# Tuning a nanobody against an Apatococcus FHA domain-containing protein

A serine, set between a leucine and a lysine where a strand gives way to a loop, marks the site considered here. The target is an FHA domain-containing protein from Apatococcus, possibly just one domain of it, and the binder is a 125-residue nanobody. None of these binders has been made or tested, so structures and binding outcomes alike are predictions.

Target: MVQCQEPKKTRVADSLVLEVLEGPCAGASLSKNSHWLPIGRTARSKFQIKDPSISEQHAELCWTGCNWELQDLDSTCGTYVNGARLTARVTFNLKDGDLIRFGADTVAKAEIVPIPTELVTVEQYLQAECCRLVQQLKGSAELHASQLRKKWSQERSQIVNS

Starting binder: QVQLVESGGGVVQTGDSLMLSCTVSGHTDGINIMGWFRQTPRKQREFVAAIRGIGGKTIYGNSVKGRFTVSRDNAKNMVYLRMNSLKPEDTAVYFCAVNVGVIYRYYDEESYNYWGQGTQVTVSS

Backbone model:
């Protein structure tokens, strides 16, 4: 994935704040109205966290049109969500309340609040619904493909062993 | 390029209630947190209360917790501070302030980019 496209006038992502609970930056909150939020130790990142254990290009958050996704950018010390280490460069669907550890010391809580319905145009609502349906369809297709791969592998294994 | 105007200050008696208002205008779409601070002549500004622009979480200083309530009206771009059970120690100039940066600490006045001119609250015995 390259960078998220950011429509300027009518598109809004769900609100996202990272509340830093632990680490050198404990007590800080990180917030920016953007669809793409790189996370790192240096000022080149929109979410700069001054923690020596955090890579210069550590992770990123991207708004997909209907949810926030977190991706570890092959960081030195890793990114963890609710205790589980993320696989590098694989997107994770971030949810409200998730606890994220960046590197060795920094723990942040994700606070995600949907845009109130009275602030969303009909077009924006429909675009978000389409996004959700497309993601559901892709997930179902991937699950079905995975099941077919397992059946095929089992049939090949029986042939080889017989 | 955010302007803040406080109103609602005045002279009240111990035990009274008072509500302060802050009108927020200008480029308001980047506001992360809206806070209330107060200052007496002999002290630095003290954090009173804040409300996040995103999610609406409220945060209170220890001296006012349980007595003060911060709220907002996003449609009117207004922030309110409801002050109950007022004490003479609450006498101060009250300021509203906002943060529009990426990182902030809610209690730290240096985190706030724009400030109102203040409104006087005086609590008599």
């Amino acid at each position: 994935m390259v960078q998220c496209q950011e429509p300027k006038k009518t598109r809004v992502a769900d609100s996202l704040v990272l509340e830093v609970l632990e680490g050198p930056c404990a007590g800080a909150s990180l917030s920016k109205n953007s669809h793409w939020l790189p996370i790192g130790r240096t000022a080149r990142s929109k979410f700069q966290i001054k923690d020596p254990s955090i890579s210069e290009q550590h992770a990123e958050l991207c708004w997909t049109g209907c949810n926030w996704e977190l991706q570890d950018l092959d960081s030195t010390c890793g990114t963890y969500v609710n205790g589980a280490r993320l696989t590098a460069r694989v997107t994770f669907n971030l949810k409200d309340g998730d606890l994220i550890r960046f590197g060795a010391d920094t723990v942040a809580k994700a606070e995600i609040v949907p845009i109130p319905t009275e602030l969303v145009t009909v077009e924006q609502y429909l675009q978000a619904e389409c996004c959700r349906l497309v993601q559901q369809l892709k997930g179902s297709a991937e699950l079905h493909a995975s099941q077919l791969r397992k059946k095929w592998s089992q049939e090949r294994s029986q042939i080889v062993n017989s | 390029q955010v302007q803040l105007v406080e109103s609602g200050g005045g002279v009240v008696q111990t035990g009274d209630s008072l509500m302060l208002s802050c009108t927020v205008s200008g480029h308001t779409d980047g506001i992360n947190i809206m806070g209330w601070f107060r200052q007496t002549p002999r002290k630095q500004r003290e954090f009173v209360a804040a409300i996040r622009g995103i999610g609406g979480k409220t945060i209170y200083g220890n001296s006012v917790k349980g007595r003060f309530t911060v709220s907002r009206d996003n449609a009117k771009n207004m922030v309110y501070l409801r002050m109950n059970s007022l004490k003479p120690e609450d006498t101060a100039v009250y300021f509203c302030a906002v943060n529009v940066g990426v990182i902030y600490r809610y209690y730290d006045e240096e985190s706030y980019n724009y400030w109102g001119q203040g409104t006087q609250v005086t609590v008599s015995s």

Numbering runs sequentially along each chain, without an antibody scheme. Each trial makes substitutions in the working design, the best binder so far, and is compared with it.

## CDR3 and CDR1

Trial 1. Which word fits binding with V102→D and I103→F in CDR3: stronger or weaker?

Result: Weaker, as predicted. Neither the starting binder nor this variant docks convincingly, so contacts cannot say what the acid or the ring does.

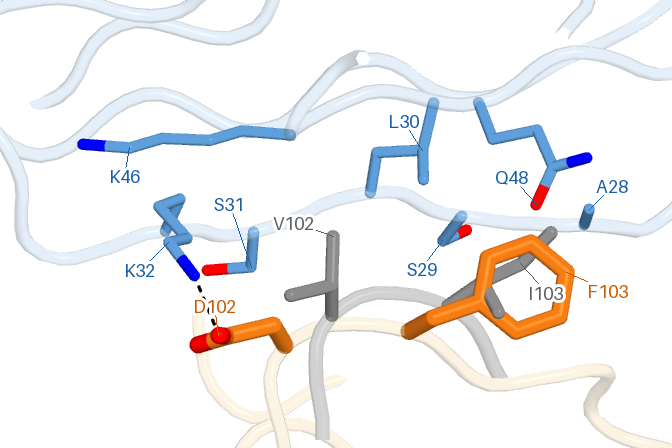
V102→D and I103→F near target A28, L30 and K32, with old side chains gray, new ones orange and target residues blue. The close-ups each come from a single predicted structure, whose polar contacts are dashed; the text goes by what most predictions agree on, which may be fewer bonds.

Trial 2. Does Y104→R in CDR3 damage the interface?

Result: Yes, predicted binding suffers. An aromatic ring gives way to a flexible positive side chain, with no reliable pose to interpret.

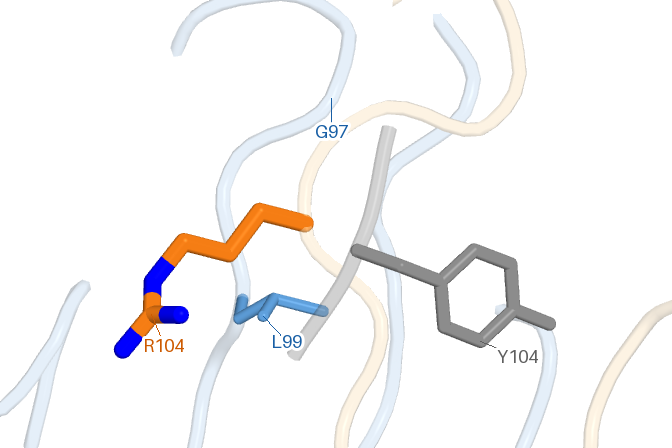
Y104→R near target G97 and L99, with the old binder laid onto the new pose.

Trial 3. Could V102→I with I103→H give a tighter hold?

Result: No, the modelled hold is looser. Position 102 grows and 103 turns polar, but the binder's placement remains uncertain.

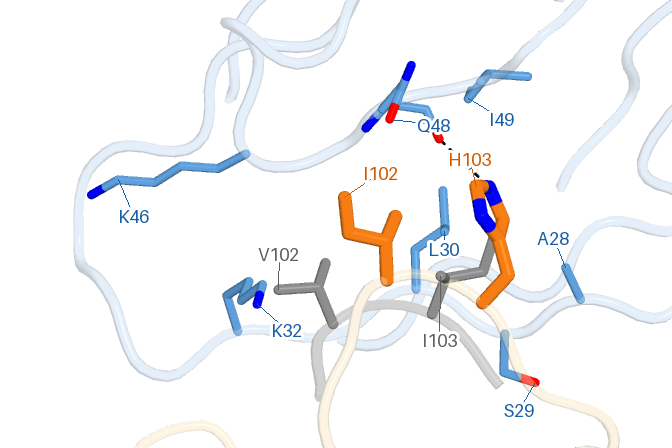
V102→I and I103→H near target A28, L30 and K32.

Trial 4. Is N32→Y in CDR1 an improvement or a regression?

Result: A predicted regression. Tyrosine offers more surface than asparagine, yet the binder still finds no settled position.

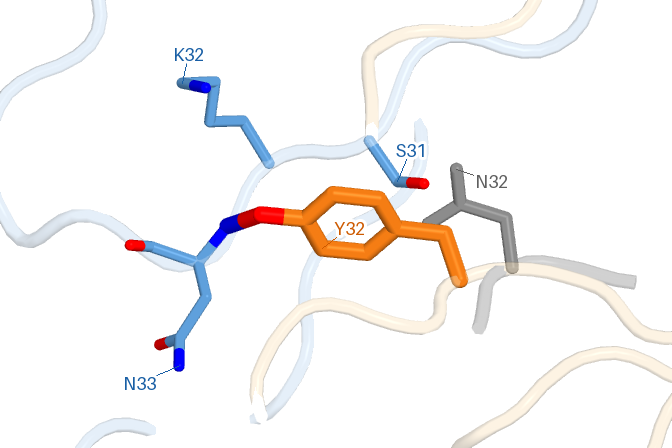
N32→Y near target S31, K32 and N33.

Trial 5. Does the binder bind better with V102→M and R105→E in CDR3?

Result: No, it is expected to bind worse. A longer side chain and a charge reversal leave the docking unresolved. The starting binder remains the working design.

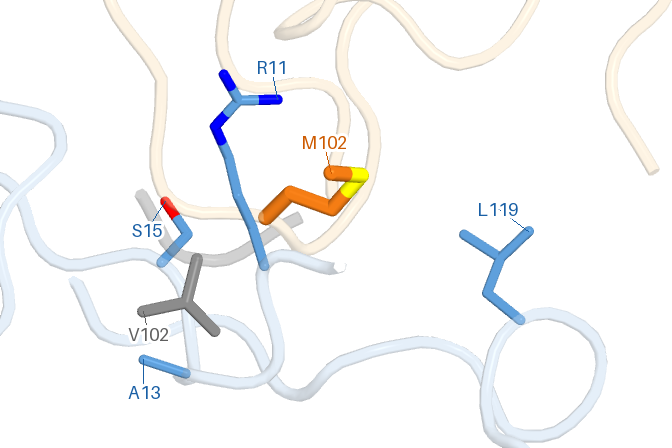
V102→M near target R11, A13, S15 and L119, with the old binder laid onto the new pose.

Trial 6. Is binding stronger or weaker with N32→Y and I103→F together?

Result: Far stronger in the prediction, and both are kept. A credible pose emerges. Binder Y32 rests against target S31 and K32 and hydrogen-bonds to the backbone of N33. Binder F103 lies on target C25, A28 and L30, a nonpolar patch suited to a hydrophobic ring. Since N32→Y alone fared worse, F103 makes the difference alongside Y32, though it is never tried alone.

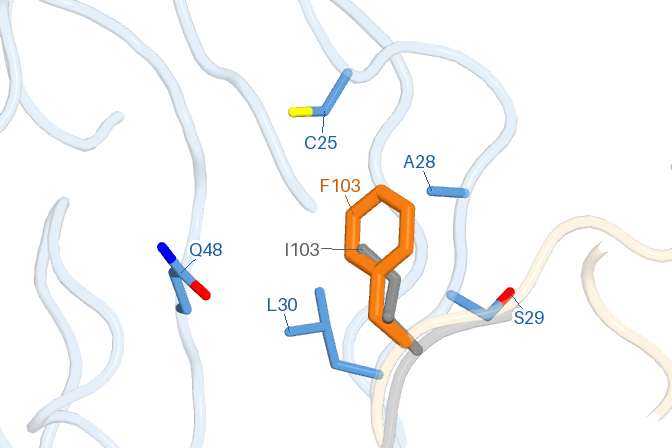
I103→F near target C25, A28 and L30.

## CDR2 and its neighboring loops

Trial 7. Does T58→I in CDR2 harm the interface?

Result: No, predicted binding benefits, and I58 joins the working design. Neither side chain touches the target consistently, so contacts do not explain the gain.

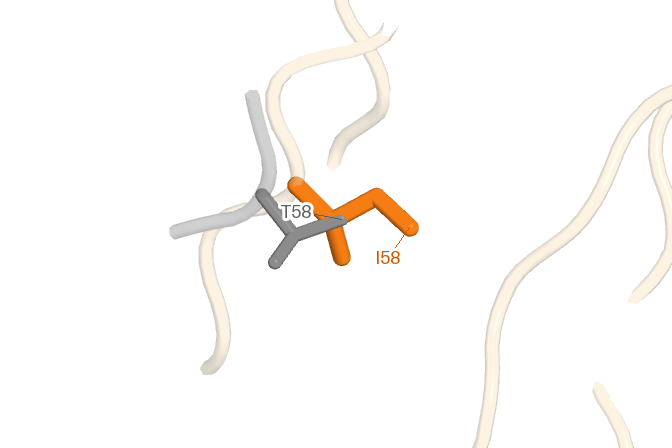
T58→I, with no target residue close enough to draw.

Trial 8. Could I54→V in CDR2 tighten the hold?

Result: No, the computed hold loosens. Binder I54 spans target S15, V17 and V113. Valine, one carbon shorter, keeps S15 and V17 but loses V113, suggesting that it underfills this largely hydrophobic strand surface.

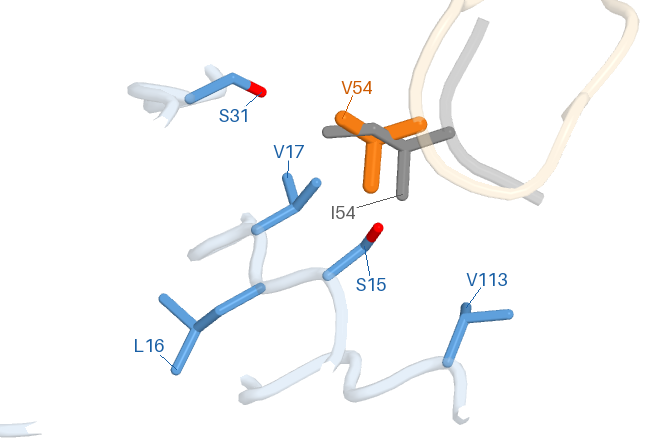
I54→V near target S15, V17 and V113.

Trial 9. Does Y32→L in CDR1 mark an improvement or a regression?

Result: A large predicted regression. Leucine still meets target S31 but gives up K32 and the hydrogen bond to N33. Binder Y104 also loses its packing and side-chain hydrogen bond at target S31, and binder Y106 its bond to target E19. A wholly nonpolar side chain may fit poorly against this polar loop and unsettle CDR3.

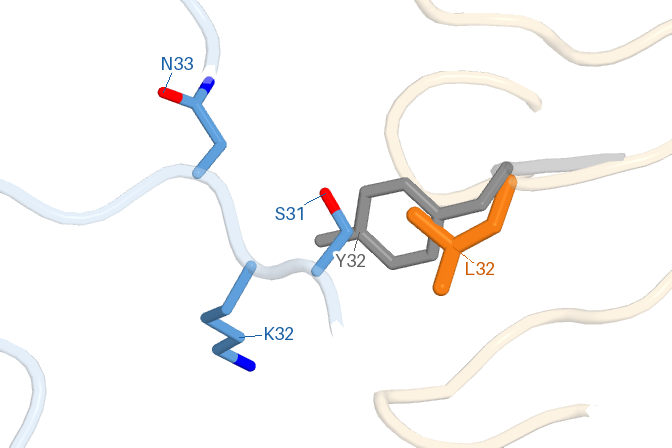
Y32→L near target S31, K32 and N33.

Trial 10. Does Y106→M in CDR3 make for better binding?

Result: Yes, modelled binding is better, and M106 is carried forward. Tyrosine hydrogen-bonds to target E19, whereas methionine makes no lasting contact. That bond is evidently dispensable, but the contacts offer no reason for the improvement.

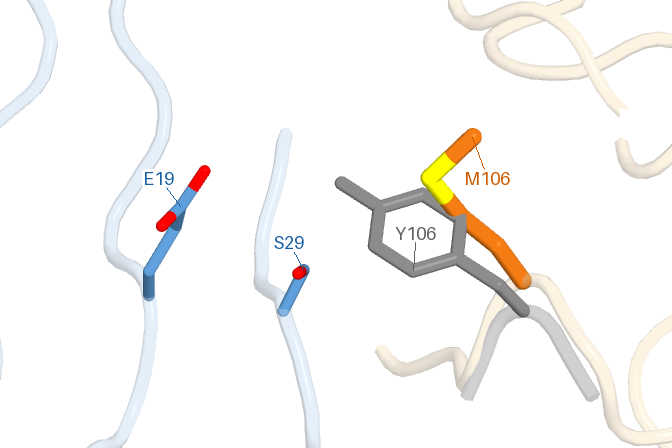
Y106→M near target E19 and S29.

Trial 11. Stronger or weaker: which describes binding with I54→M in CDR2?

Result: Far weaker, by prediction. Isoleucine sits on target S15, V17 and V113, while methionine leaves the binder without a dependable pose. Taken with the valine trial, this suggests that both length and branched shape matter here.

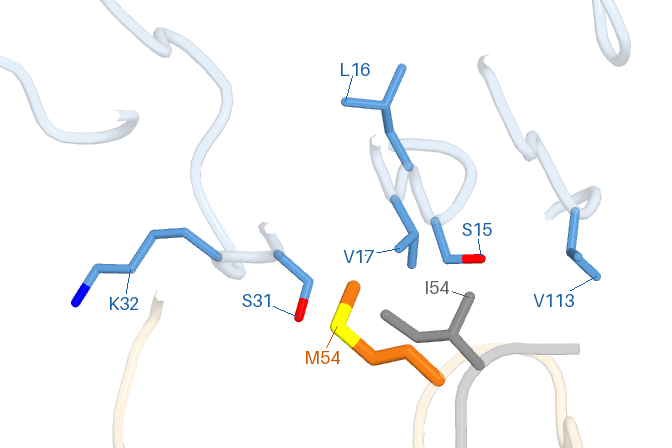
I54→M near target S15, V17 and V113.

## CDR3 and the target's strand edge

Trial 12. Do G101→S and Y107→G in CDR3 damage the interface?

Result: No, binding is expected to benefit, and both enter the working design. Binder G101 only grazes target S31, and S101, Y107 and G107 have no persistent target contact. The loop's own shape may be responsible, but neither substitution can be credited separately.

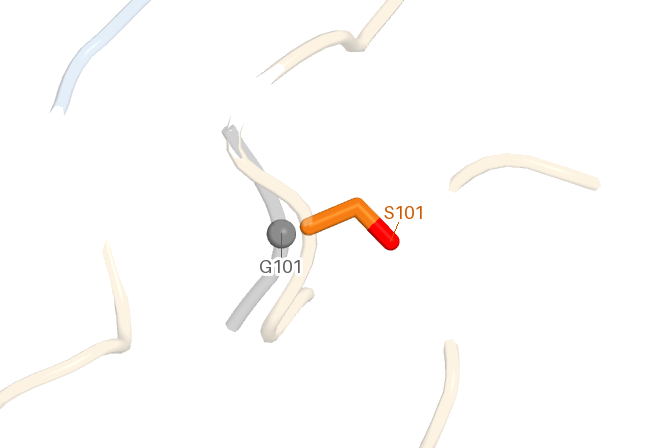
G101→S, with no target residue near enough to show.

Trial 13. Could G56→D in CDR2 with V102→S in CDR3 give a firmer hold?

Result: No, the predicted hold stays similar, and neither is kept. Position 56 stays clear of steady contact. Binder S102 loses valine's packing on target L30 and F47 but retains K32 and the backbone hydrogen bond with S31. That bond needs no particular side chain, which may explain the tolerance, unless D56 offsets a loss.

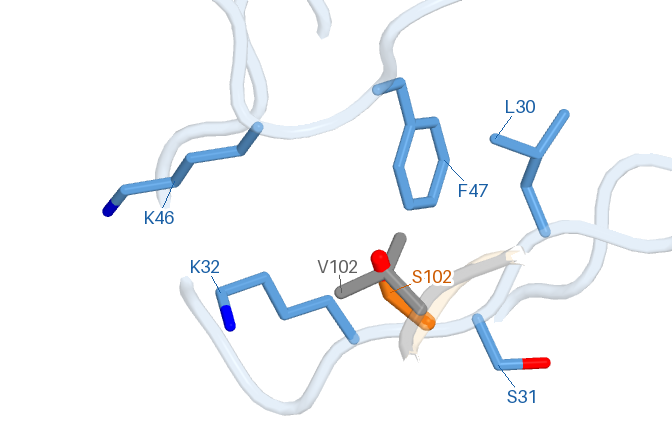
V102→S near target L30, S31, K32 and F47.

Trial 14. Is F103→M in CDR3 a step forward or back?

Result: Neither; it is predicted to perform on par, so F103 stays. Methionine covers the same target C25, A28 and L30, and binder R105 gains a hydrogen bond to the backbone of target C25. The patch appears to accept a long hydrophobic side chain without a ring.

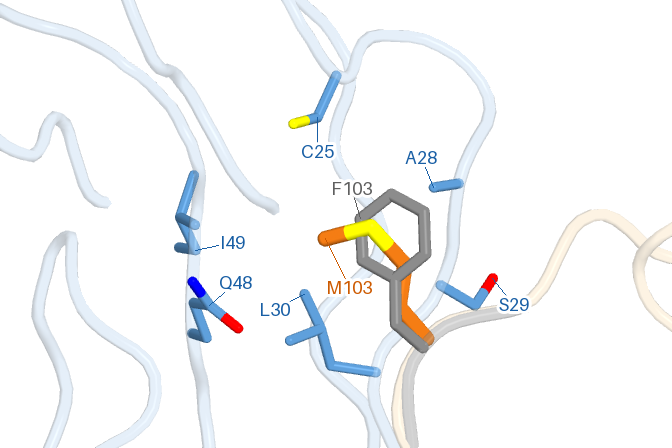
F103→M near target C25, A28 and L30.

Trial 15. Does the binder bind better with G55→A in CDR2 and F103→I in CDR3?

Result: No, far worse in the model. Binder I103 still reaches target C25, A28 and L30, and binder R105 gains the bond to C25. Position 55 shifts from brushing target E111 and V113 to brushing S15, V17 and V113. Meanwhile, binder I54 loses target V113, and binder Y32 its bond to target N33. The added methyl may displace CDR2, or the branched isoleucine may seat CDR3 differently; the trial cannot separate them.

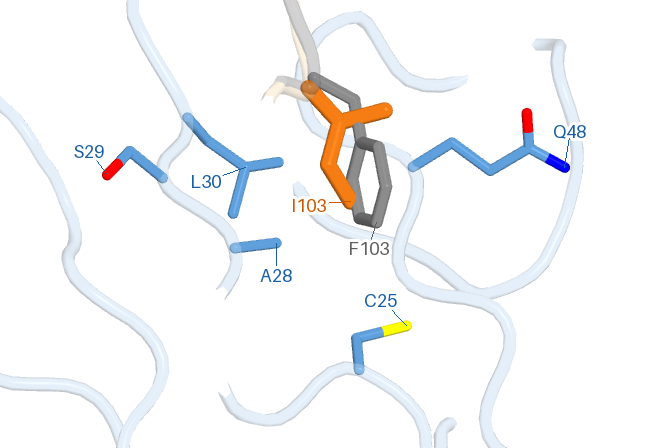
F103→I near target C25, A28 and L30.

Trial 16. Is the R105→W variant, changed in CDR3, a stronger or a weaker binder?

Result: Much weaker, according to the prediction. Like arginine, tryptophan hydrogen-bonds to the backbone of target A26 and lies against G27 and A28, and it adds C25. Yet binder I54 loses target V113. The rigid ring may tilt the binder, costing more than it gains locally.

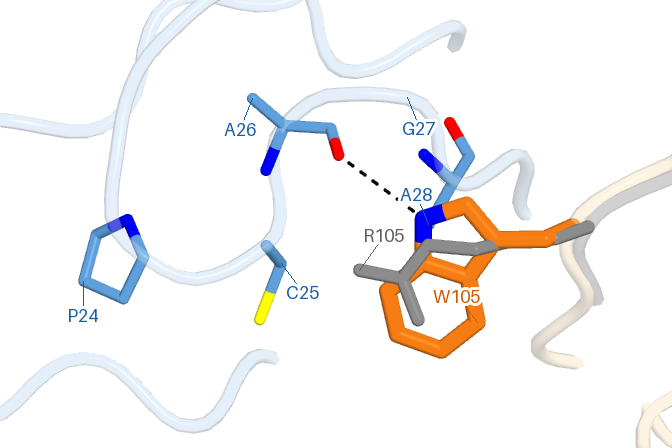
R105→W near target C25, A26, G27 and A28.

Trial 17. Do Y32→N in CDR1 and S101→G in CDR3 hurt the interface?

Result: No, predicted binding holds about level, and the working design is unchanged. Binder N32 trades tyrosine's packing and its bond to target N33 for a hydrogen bond to target S31. Binder G101 skims S31, and binder Y104 stops packing against it. Together with the leucine trial, this suggests that hydrogen bonding matters more than bulk at position 32, although G101 may contribute.

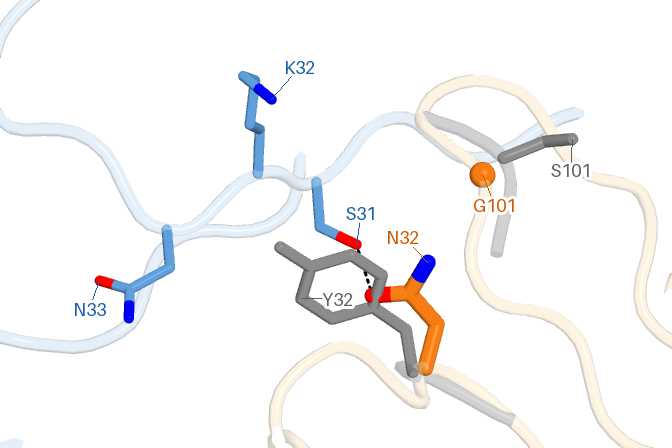
Y32→N and S101→G near target S31, K32 and N33.

## The whole interface

The best design comes from trial 12 and carries N32→Y, T58→I, G101→S, I103→F, Y106→M and Y107→G. It has a confidently modelled interface and is predicted to bind far better than the starting binder.

Final binder: QVQLVESGGGVVQTGDSLMLSCTVSGHTDGIYIMGWFRQTPRKQREFVAAIRGIGGKIIYGNSVKGRFTVSRDNAKNMVYLRMNSLKPEDTAVYFCAVNVSVFYRMGDEESYNYWGQGTQVTVSS

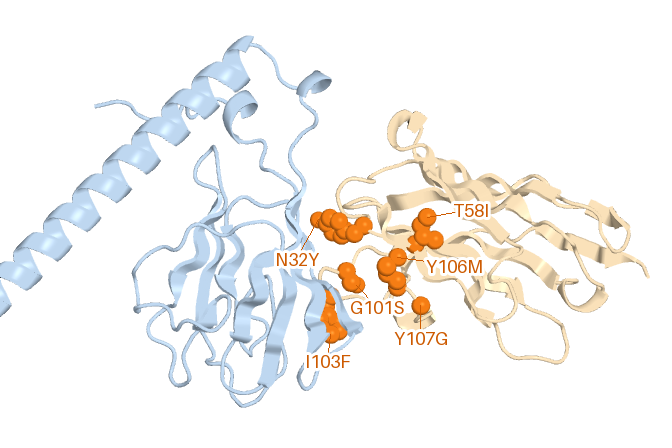
The final complex, with the target pale blue, the binder pale orange and side chains that differ from the start as orange spheres.

What does this target want from a binder?

The predictions favor a CDR3 that runs along the target's strand edge, with binder V102 and Y104 pairing backbone to backbone with target S31 and S29. Position 103 suits a sizeable hydrophobic side chain, phenylalanine or methionine, over target C25, A28 and L30. Position 105 prefers arginine beside the target's A26 loop. In CDR1, position 32 appears to need a side chain that can hydrogen-bond near target S31 to N33.

In CDR2, the predictions favor isoleucine at 54, reaching across target S15, V17 and V113. Binder R52 forms salt bridges with target E19 and E111, and binder K57 with E19, though neither position is varied. Outside the steady contacts, I58, M106 and the pairing of S101 with G107 are also favored.

The modelled outcomes argue against leucine at 32, valine or methionine at 54, tryptophan at 105, and A55 combined with I103. A new local contact is no assurance of a gain, especially when binder I54 slips off target V113.